# Nanobody substitutions at an acidic site on a DjlA-type domain

A site that mixes exposed hydrocarbon with carboxylates poses a double problem: a binder must cover the nonpolar surface without leaving charged groups cut off from water and unpaired. The target here, a co-chaperone DjlA N-terminal domain-containing protein from Cytophagales, presents such a site across a loop and neighbouring helices. All structures and binding outcomes below are computational estimates, and none has been measured.

Target sequence: MSQKEKSLAHFQNLYLLAMADDKLEIEEKIFLTEITRKLGLSLEDVSPVIDNYKNLDMVIPETNEQRLHQLKDLVRMMVIDAQIHDDEYTICLRFAEKYGFSQGTLEGLIDQVIKEEKMN

Starting nanobody (VHH): QVQLVESGGGLVQPGGSLRLSCAASGSGFYVKSMGWYRQAPGEQRESVASMERGGDTTYADSVKGRFTISRDNAKNTVALQMNSLKPEDTAVYYCHALIYRRGEYSDYWGQGTQVTVSS

In silico complex, binder last:
Amino acid sequence: MSQKEKSLAHFQNLYLLAMADDKLEIEEKIFLTEITRKLGLSLEDVSPVIDNYKNLDMVIPETNEQRLHQLKDLVRMMVIDAQIHDDEYTICLRFAEKYGFSQGTLEGLIDQVIKEEKMN
Amino acid sequence: QVQLVESGGGLVQPGGSLRLSCAASGSGFYVKSMGWYRQAPGEQRESVASMERGGDTTYADSVKGRFTISRDNAKNTVALQMNSLKPEDTAVYYCHALIYRRGEYSDYWGQGTQVTVSS
Repeated sequence: MSQKEKSLAHFQNLYLLAMADDKLEIEEKIFLTEITRKLGLSLEDVSPVIDNYKNLDMVIPETNEQRLHQLKDLVRMMVIDAQIHDDEYTICLRFAEKYGFSQGTLEGLIDQVIKEEKMN
Repeated sequence: QVQLVESGGGLVQPGGSLRLSCAASGSGFYVKSMGWYRQAPGEQRESVASMERGGDTTYADSVKGRFTISRDNAKNTVALQMNSLKPEDTAVYYCHALIYRRGEYSDYWGQGTQVTVSS
């Protein structure tokens, strides 16, 4: 996959998590905006995902390093409002399992992200 | 808010069995670990068994092979199957949970349930 295709896949998976209940909270919108900028994506690039997310499925990254990196970003978004919702946890666990990681790995990432947020 | 409610204690003869149950009730929280502590009169509270959300378990040496912890993450419940009970297992058993709320983990405790192992 090209770097742009990898970046779009990364955005797509985050957007699927954010839109799990068909609503986009302000904290999630801010996070997605920052990630779009970091990935070098334009609004034109992400519009097909935003317009069609109900017909899209997760894209599994090719390497374990990419999978772990993306799973950590999924966790960052999941905890963005300082709580963990059951529906979002279930989706993050599904991502972790599809990436070949254990629930224990997901738990470790959650702990890591919470610790990082507390330190600023 | 979050409450832990235990059940299942009682009086049993040596060699008998009991099953303790605990549920974390409420909303807006995430339970990282659940487990059991116990305290006998005149002693410090000690860890008996714990289970992480991911399935990892820890047991006190004195209960290994006799006690089994299990957990239902969807219901936020934990159970302790206690077999081959001995008089030294007599204590108040407390449910414990490590819960993420409002950006941090905190410890939560049940009110305790008495387990008495006596002839």

Numbering runs sequentially along each chain and follows no antibody scheme. In the starting model, binder Y30 in CDR1 lies against target I84 and Y89, K32 pairs with target D111, and R53 in CDR2 rests on target Y89 and E107. CDR3 spans the target's A82–I84 loop and its helical residues D111, I114 and K118. Each candidate is made from and compared with the current lead, initially this starting design.

## The central contacts and their neighbours

The first candidate combines Y100N and G103Y, and predicted binding is greatly reduced. In the lead, binder Y100 covers target A82, Q83, I84 and I114, while G103 forms a backbone hydrogen bond with A82. The candidate cannot be placed reliably, and either lost packing or added bulk could be responsible.

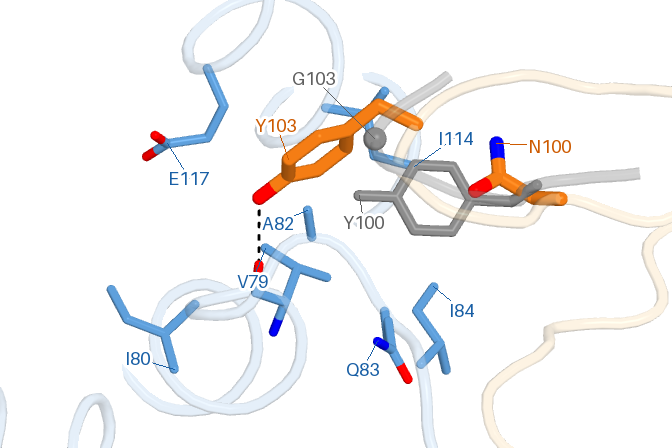
Y100N and G103Y near target A82, Q83, I84 and I114, with old side chains gray, new ones orange and target residues blue. Throughout, dashed lines are the polar contacts of just the one model drawn; the discussion ignores those that don't recur across predictions.

Y30I with R53Q is predicted to impair binding severely. Isoleucine lacks the ring that binder Y30 lays on target I84 and Y89 and cannot replace its hydrogen bond to E107. Glutamine removes a positive charge beside that same glutamate. No dependable pose emerges, and the effects cannot be separated.

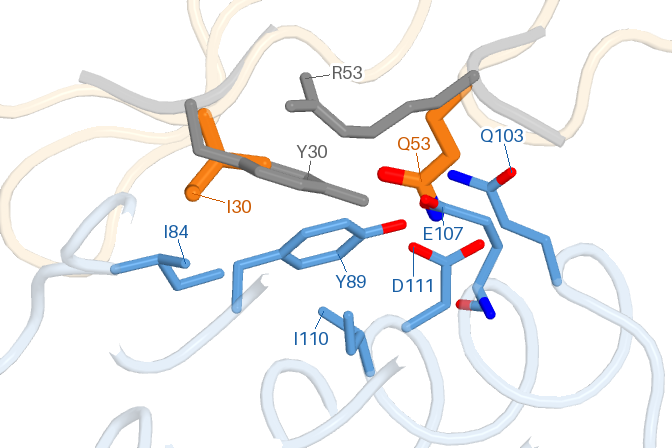
Y30I and R53Q, overlaid on the lead's pose near target I84, Y89 and E107.

With R53N and G54I, the modelled interaction gets much weaker. Asparagine probably lacks the arginine's reach to target Y89 and E107, while isoleucine adds bulk where glycine only grazes target Q103 and E107. The binding geometry is too uncertain to show which matters.

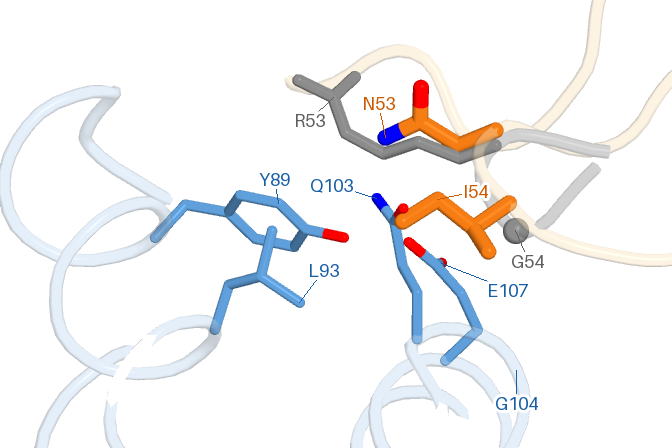
R53N and G54I, overlaid on the lead's pose near target Y89, Q103 and E107.

Pairing K32N with R102I sharply reduces predicted binding. Binder K32 forms a salt bridge with target D111, whereas R102 only brushes target A82. The lost charge pair is the likelier cause, though neither substitution is isolated and the candidate has no trustworthy pose.

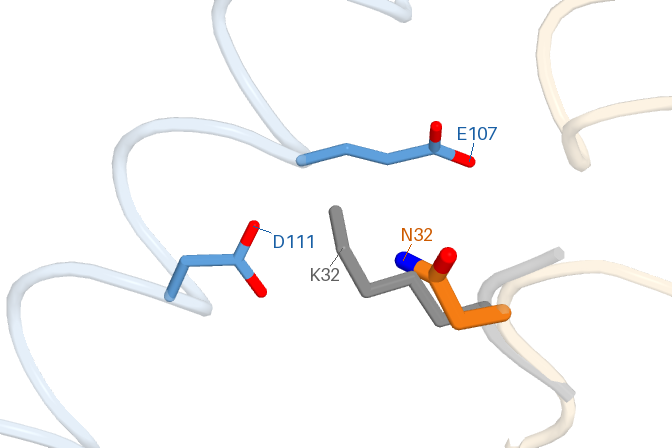
K32N beside target E107 and D111.

Y100V alone is predicted to impair binding. Valine is hydrophobic but much shorter than tyrosine, so in this lead it may fail to fill the space between the target loop and I114. Its placement is too uncertain to confirm that.

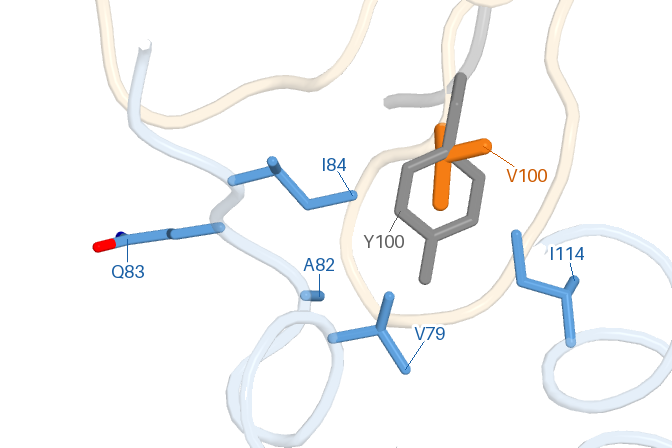
Y100V among target V79, A82, Q83, I84 and I114.

## The rim and the hydrophobic patch

F29Y leaves predicted binding essentially unchanged and is not kept. A glancing contact with target I84 gives way to an equally light one with D86, so the added hydroxyl appears to have little to engage.

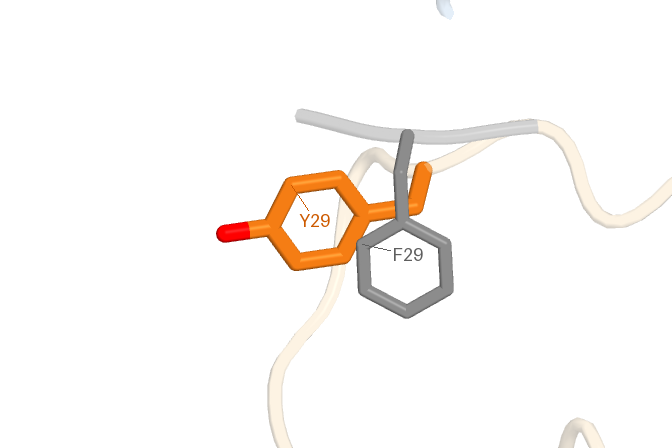
F29Y, with no target residue near enough to be drawn.

After Y105V, the modelled interaction is far weaker. Binder Y105 both hydrogen-bonds to target D111 and lies against I114. Valine has neither the hydroxyl nor the reach, which plausibly explains why no convincing pose is found.

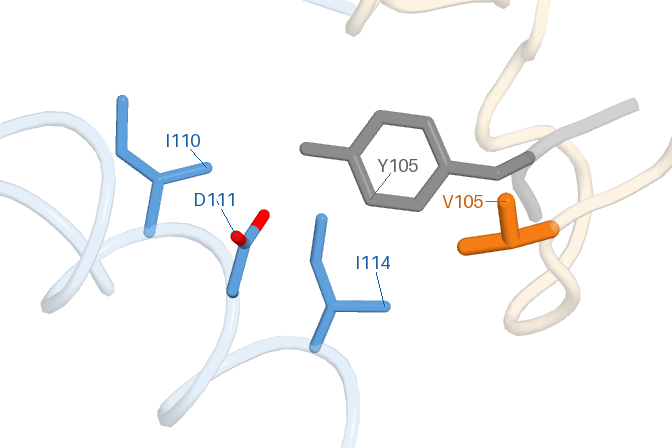
Y105V beside target I110, D111 and I114.

F29I together with G54A improves predicted binding, and this candidate becomes the current lead. Binder A54 now rests against target Q103, which glycine hardly reaches, while I29 only skims target I84 and D86. The new methyl contact is a reasonable explanation, but either substitution could contribute.

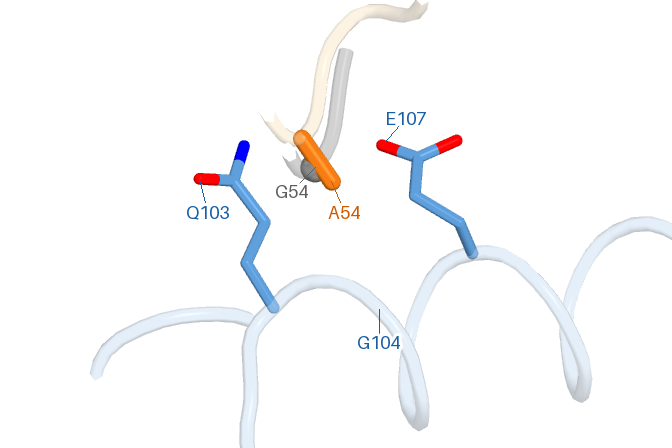
G54A beside target Q103, G104 and E107.

Predicted binding falls steeply with Y30R and Y105L. Both binder tyrosines combine nonpolar packing with a hydrogen bond to a target carboxylate, E107 and D111 respectively. Arginine and leucine together apparently cannot reproduce this, and the complex is not modelled with confidence.

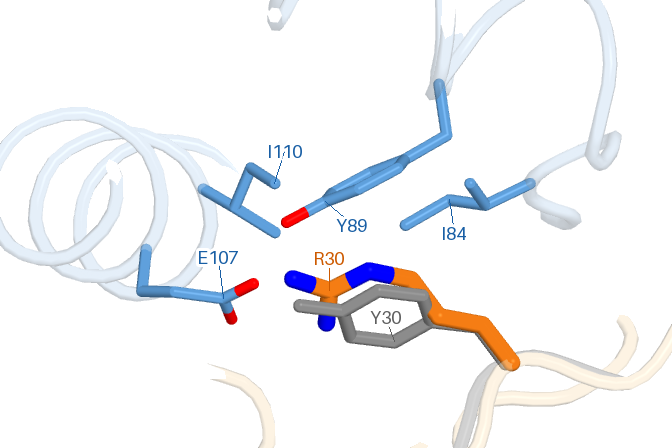
Y30R, overlaid on the lead's pose near target I84, Y89, E107 and I110.

Y100V, now made in the lead carrying I29 and A54, is predicted to improve binding and is carried forward. Valine keeps the packing against target I84 and I114 and exchanges A82 and Q83 for V79. Binder R102 and G103 lose their backbone hydrogen bonds to target A82, but CDR1 engages more closely: G28 and Y30 gain backbone hydrogen bonds to target D86 and I84, and I29 settles against Q83.

The same substitution thus has opposite outcomes in two backgrounds. The smaller side chain may permit a shift in seating that pays off only when I29, A54 or both are present.

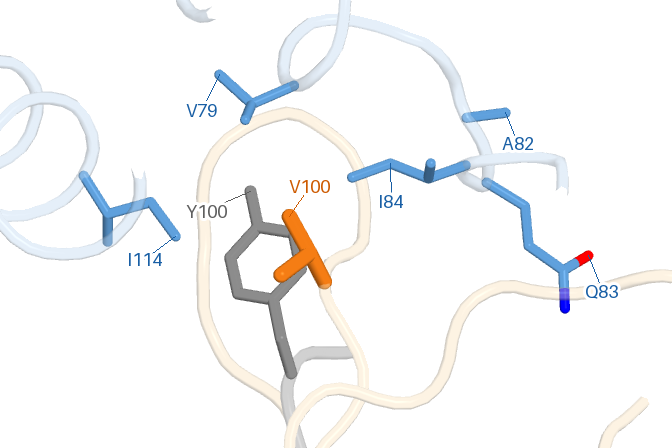
Y100V in the I29/A54 background, near target V79, I84 and I114.

## The acidic helices and the adjoining loop

R53F with Y105I makes the modelled interaction much weaker. In the current lead, binder R53 forms a salt bridge with target D86 besides lying on Y89 and E107. Phenylalanine cannot supply that charge, and isoleucine cannot replace the hydrogen bond from Y105 to target D111. Both losses may matter, although no reliable pose is available to check.

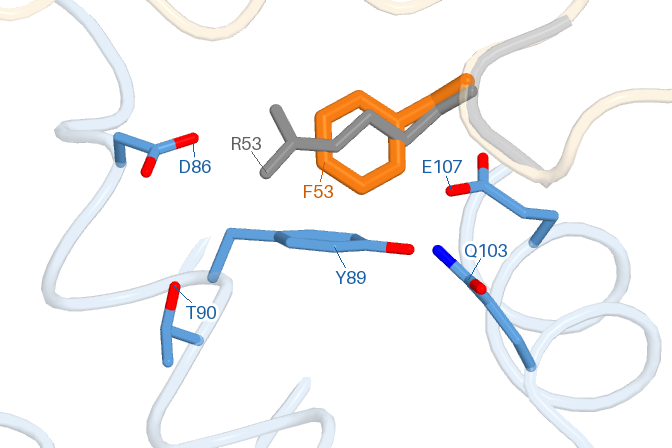
R53F, overlaid on the lead's pose near target D86, Y89 and E107.

With G28N and E104D, the modelled interaction gets stronger, and both join the current lead. Binder N28 keeps the backbone bond to target D86, lies against H85 and D87, and adds hydrogen bonds to the D86–D87 backbone and the D87 side chain. Binder D104 forms a salt bridge with target K118, whereas E104 in the preceding lead merely grazes I114.

Elsewhere, binder R102 and G103 recover their bonds to target A82, and V100 meets Q83. Binder I29 and Y30 give up packing against target Q83 and I110 respectively, and K32 loses a hydrogen bond to the backbone of target E107. Both new residues gain contacts, so neither can take sole credit.

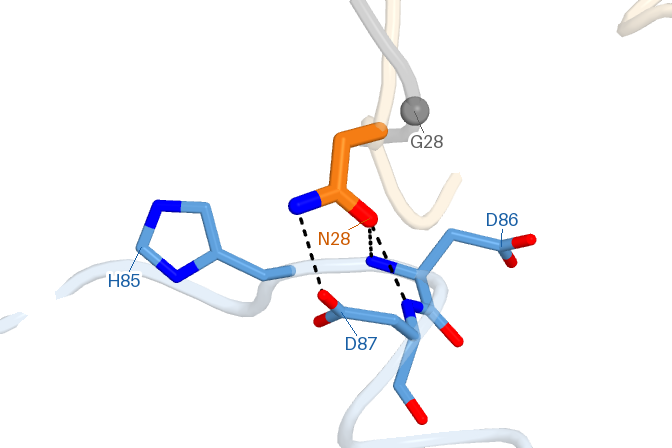
G28N beside target H85, D86 and D87.

G103M on its own greatly reduces predicted binding. The glycine hydrogen-bonds to target A82 through its backbone, and the methionine variant has no well-defined pose. This turn may need glycine's small size or its unusual freedom of backbone angles.

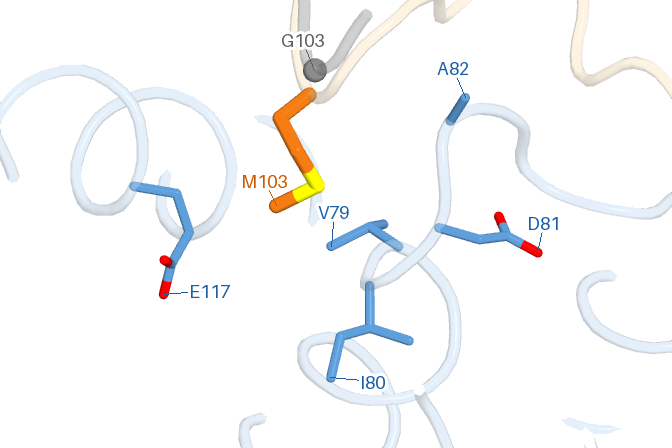
G103M near target V79, I80, D81, A82 and E117.

A54L plus R102S is predicted to impair binding. Binder S102 retains the backbone bond to target A82. L54 contacts target E107 as well as Q103, but binder R53 no longer lies against E107. Leucine may displace a more useful contact, though an effect of removing the R102 side chain cannot be excluded.

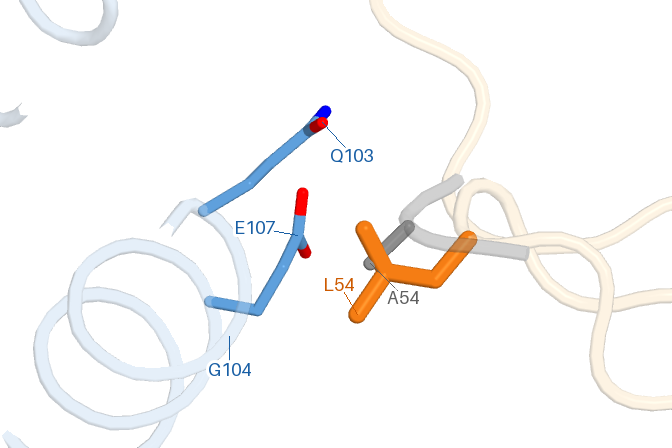
A54L beside target Q103, G104 and E107.

For A54G with R101M, predicted binding is reduced. Glycine gives up most of the contact with target Q103, and binder position 101 stays marginal. Binder Y30 and R53 also lose packing against target E107, as does V100 against Q83. This fits a preference for alanine at position 54 without isolating it.

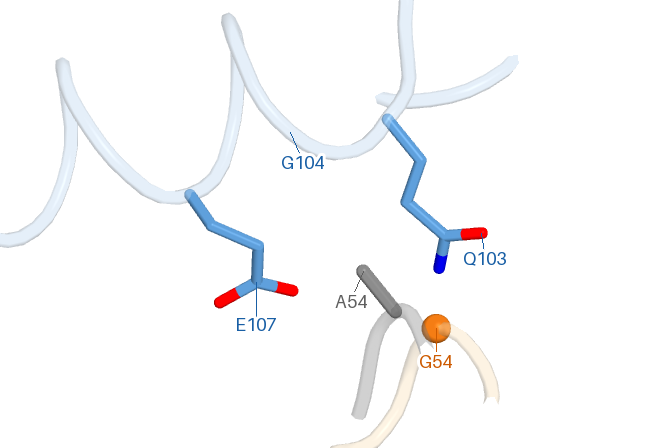
A54G beside target Q103, G104 and E107.

Combining I29L and G103A weakens the modelled interaction substantially. Binder position 29 stays peripheral and A103 keeps the bond to target A82, while Y30 loses its backbone bond to target I84. These modest changes do not readily explain so large a drop.

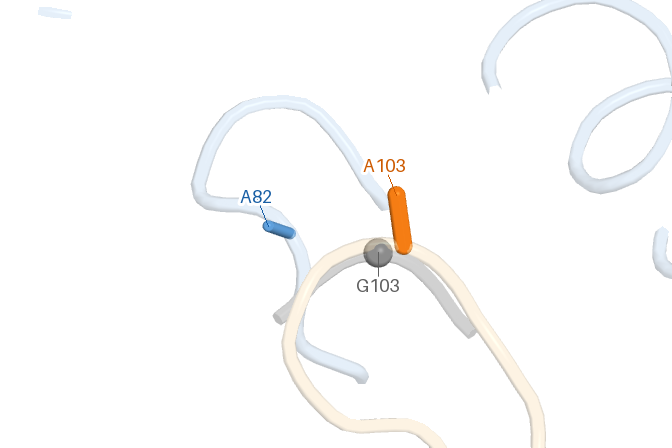
G103A beside target A82.

G103S with Y105N is predicted to impair binding heavily. Neither new residue holds a stable contact, so their links to target A82, D111 and I114 disappear. Binder I29 gains packing against target Q83 as V100 loses it, and target E107 loses both its salt bridge to K32 and its packing with R53. The disturbance appears to spread beyond CDR3.

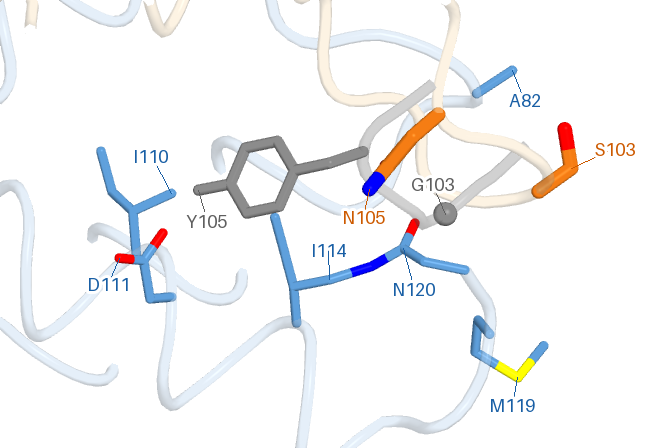
G103S and Y105N near target A82, I110, D111 and I114.

With N28D alone, predicted binding is strongly reduced. Aspartate preserves most of the asparagine's contacts and even hydrogen-bonds to target H85. However, it replaces a hydrogen bond to the side chain of target D87 with a close approach of like charges. Repulsion probably outweighs the retained fit.

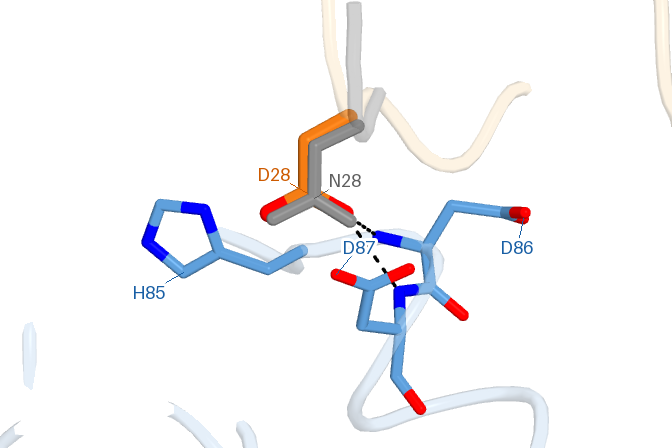
N28D beside target H85, D86 and D87.

## The whole interface

The best design overall carries G28N, F29I, G54A, Y100V and E104D. Its predicted binding is far better than that of the starting nanobody, and its interface is modelled with moderate confidence.

Final sequence: QVQLVESGGGLVQPGGSLRLSCAASGSNIYVKSMGWYRQAPGEQRESVASMERAGDTTYADSVKGRFTISRDNAKNTVALQMNSLKPEDTAVYYCHALIVRRGDYSDYWGQGTQVTVSS

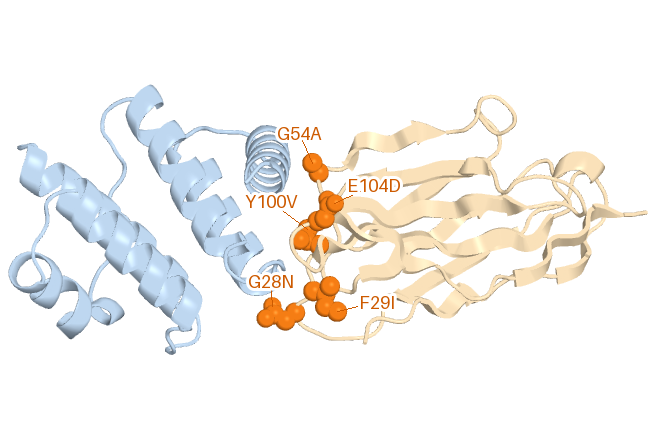
The final complex, with the target pale blue, the binder pale orange and side chains that differ from the start as orange spheres.

The predictions favor a binder that meets this target's carboxylates with hydrogen-bond donors and positive charges while covering its exposed isoleucines. Tyrosines at binder positions 30 and 105 combine packing with hydrogen bonding. K32 pairs with target E107 and D111, R53 with D86, and the neutral amide of N28 suits D87. Negative charge fits at binder position 104, opposite target K118.

Close to the target, the models prefer compact binder residues: glycine at 103, probably alanine at 54, and valine at 100 once I29 and A54 are in place. They disfavor an acid at 28, a side chain at 103, and replacement of Y105. Losing Y30, K32 or R53, or adding bulk at 54, also looks costly, although that evidence comes only from paired substitutions.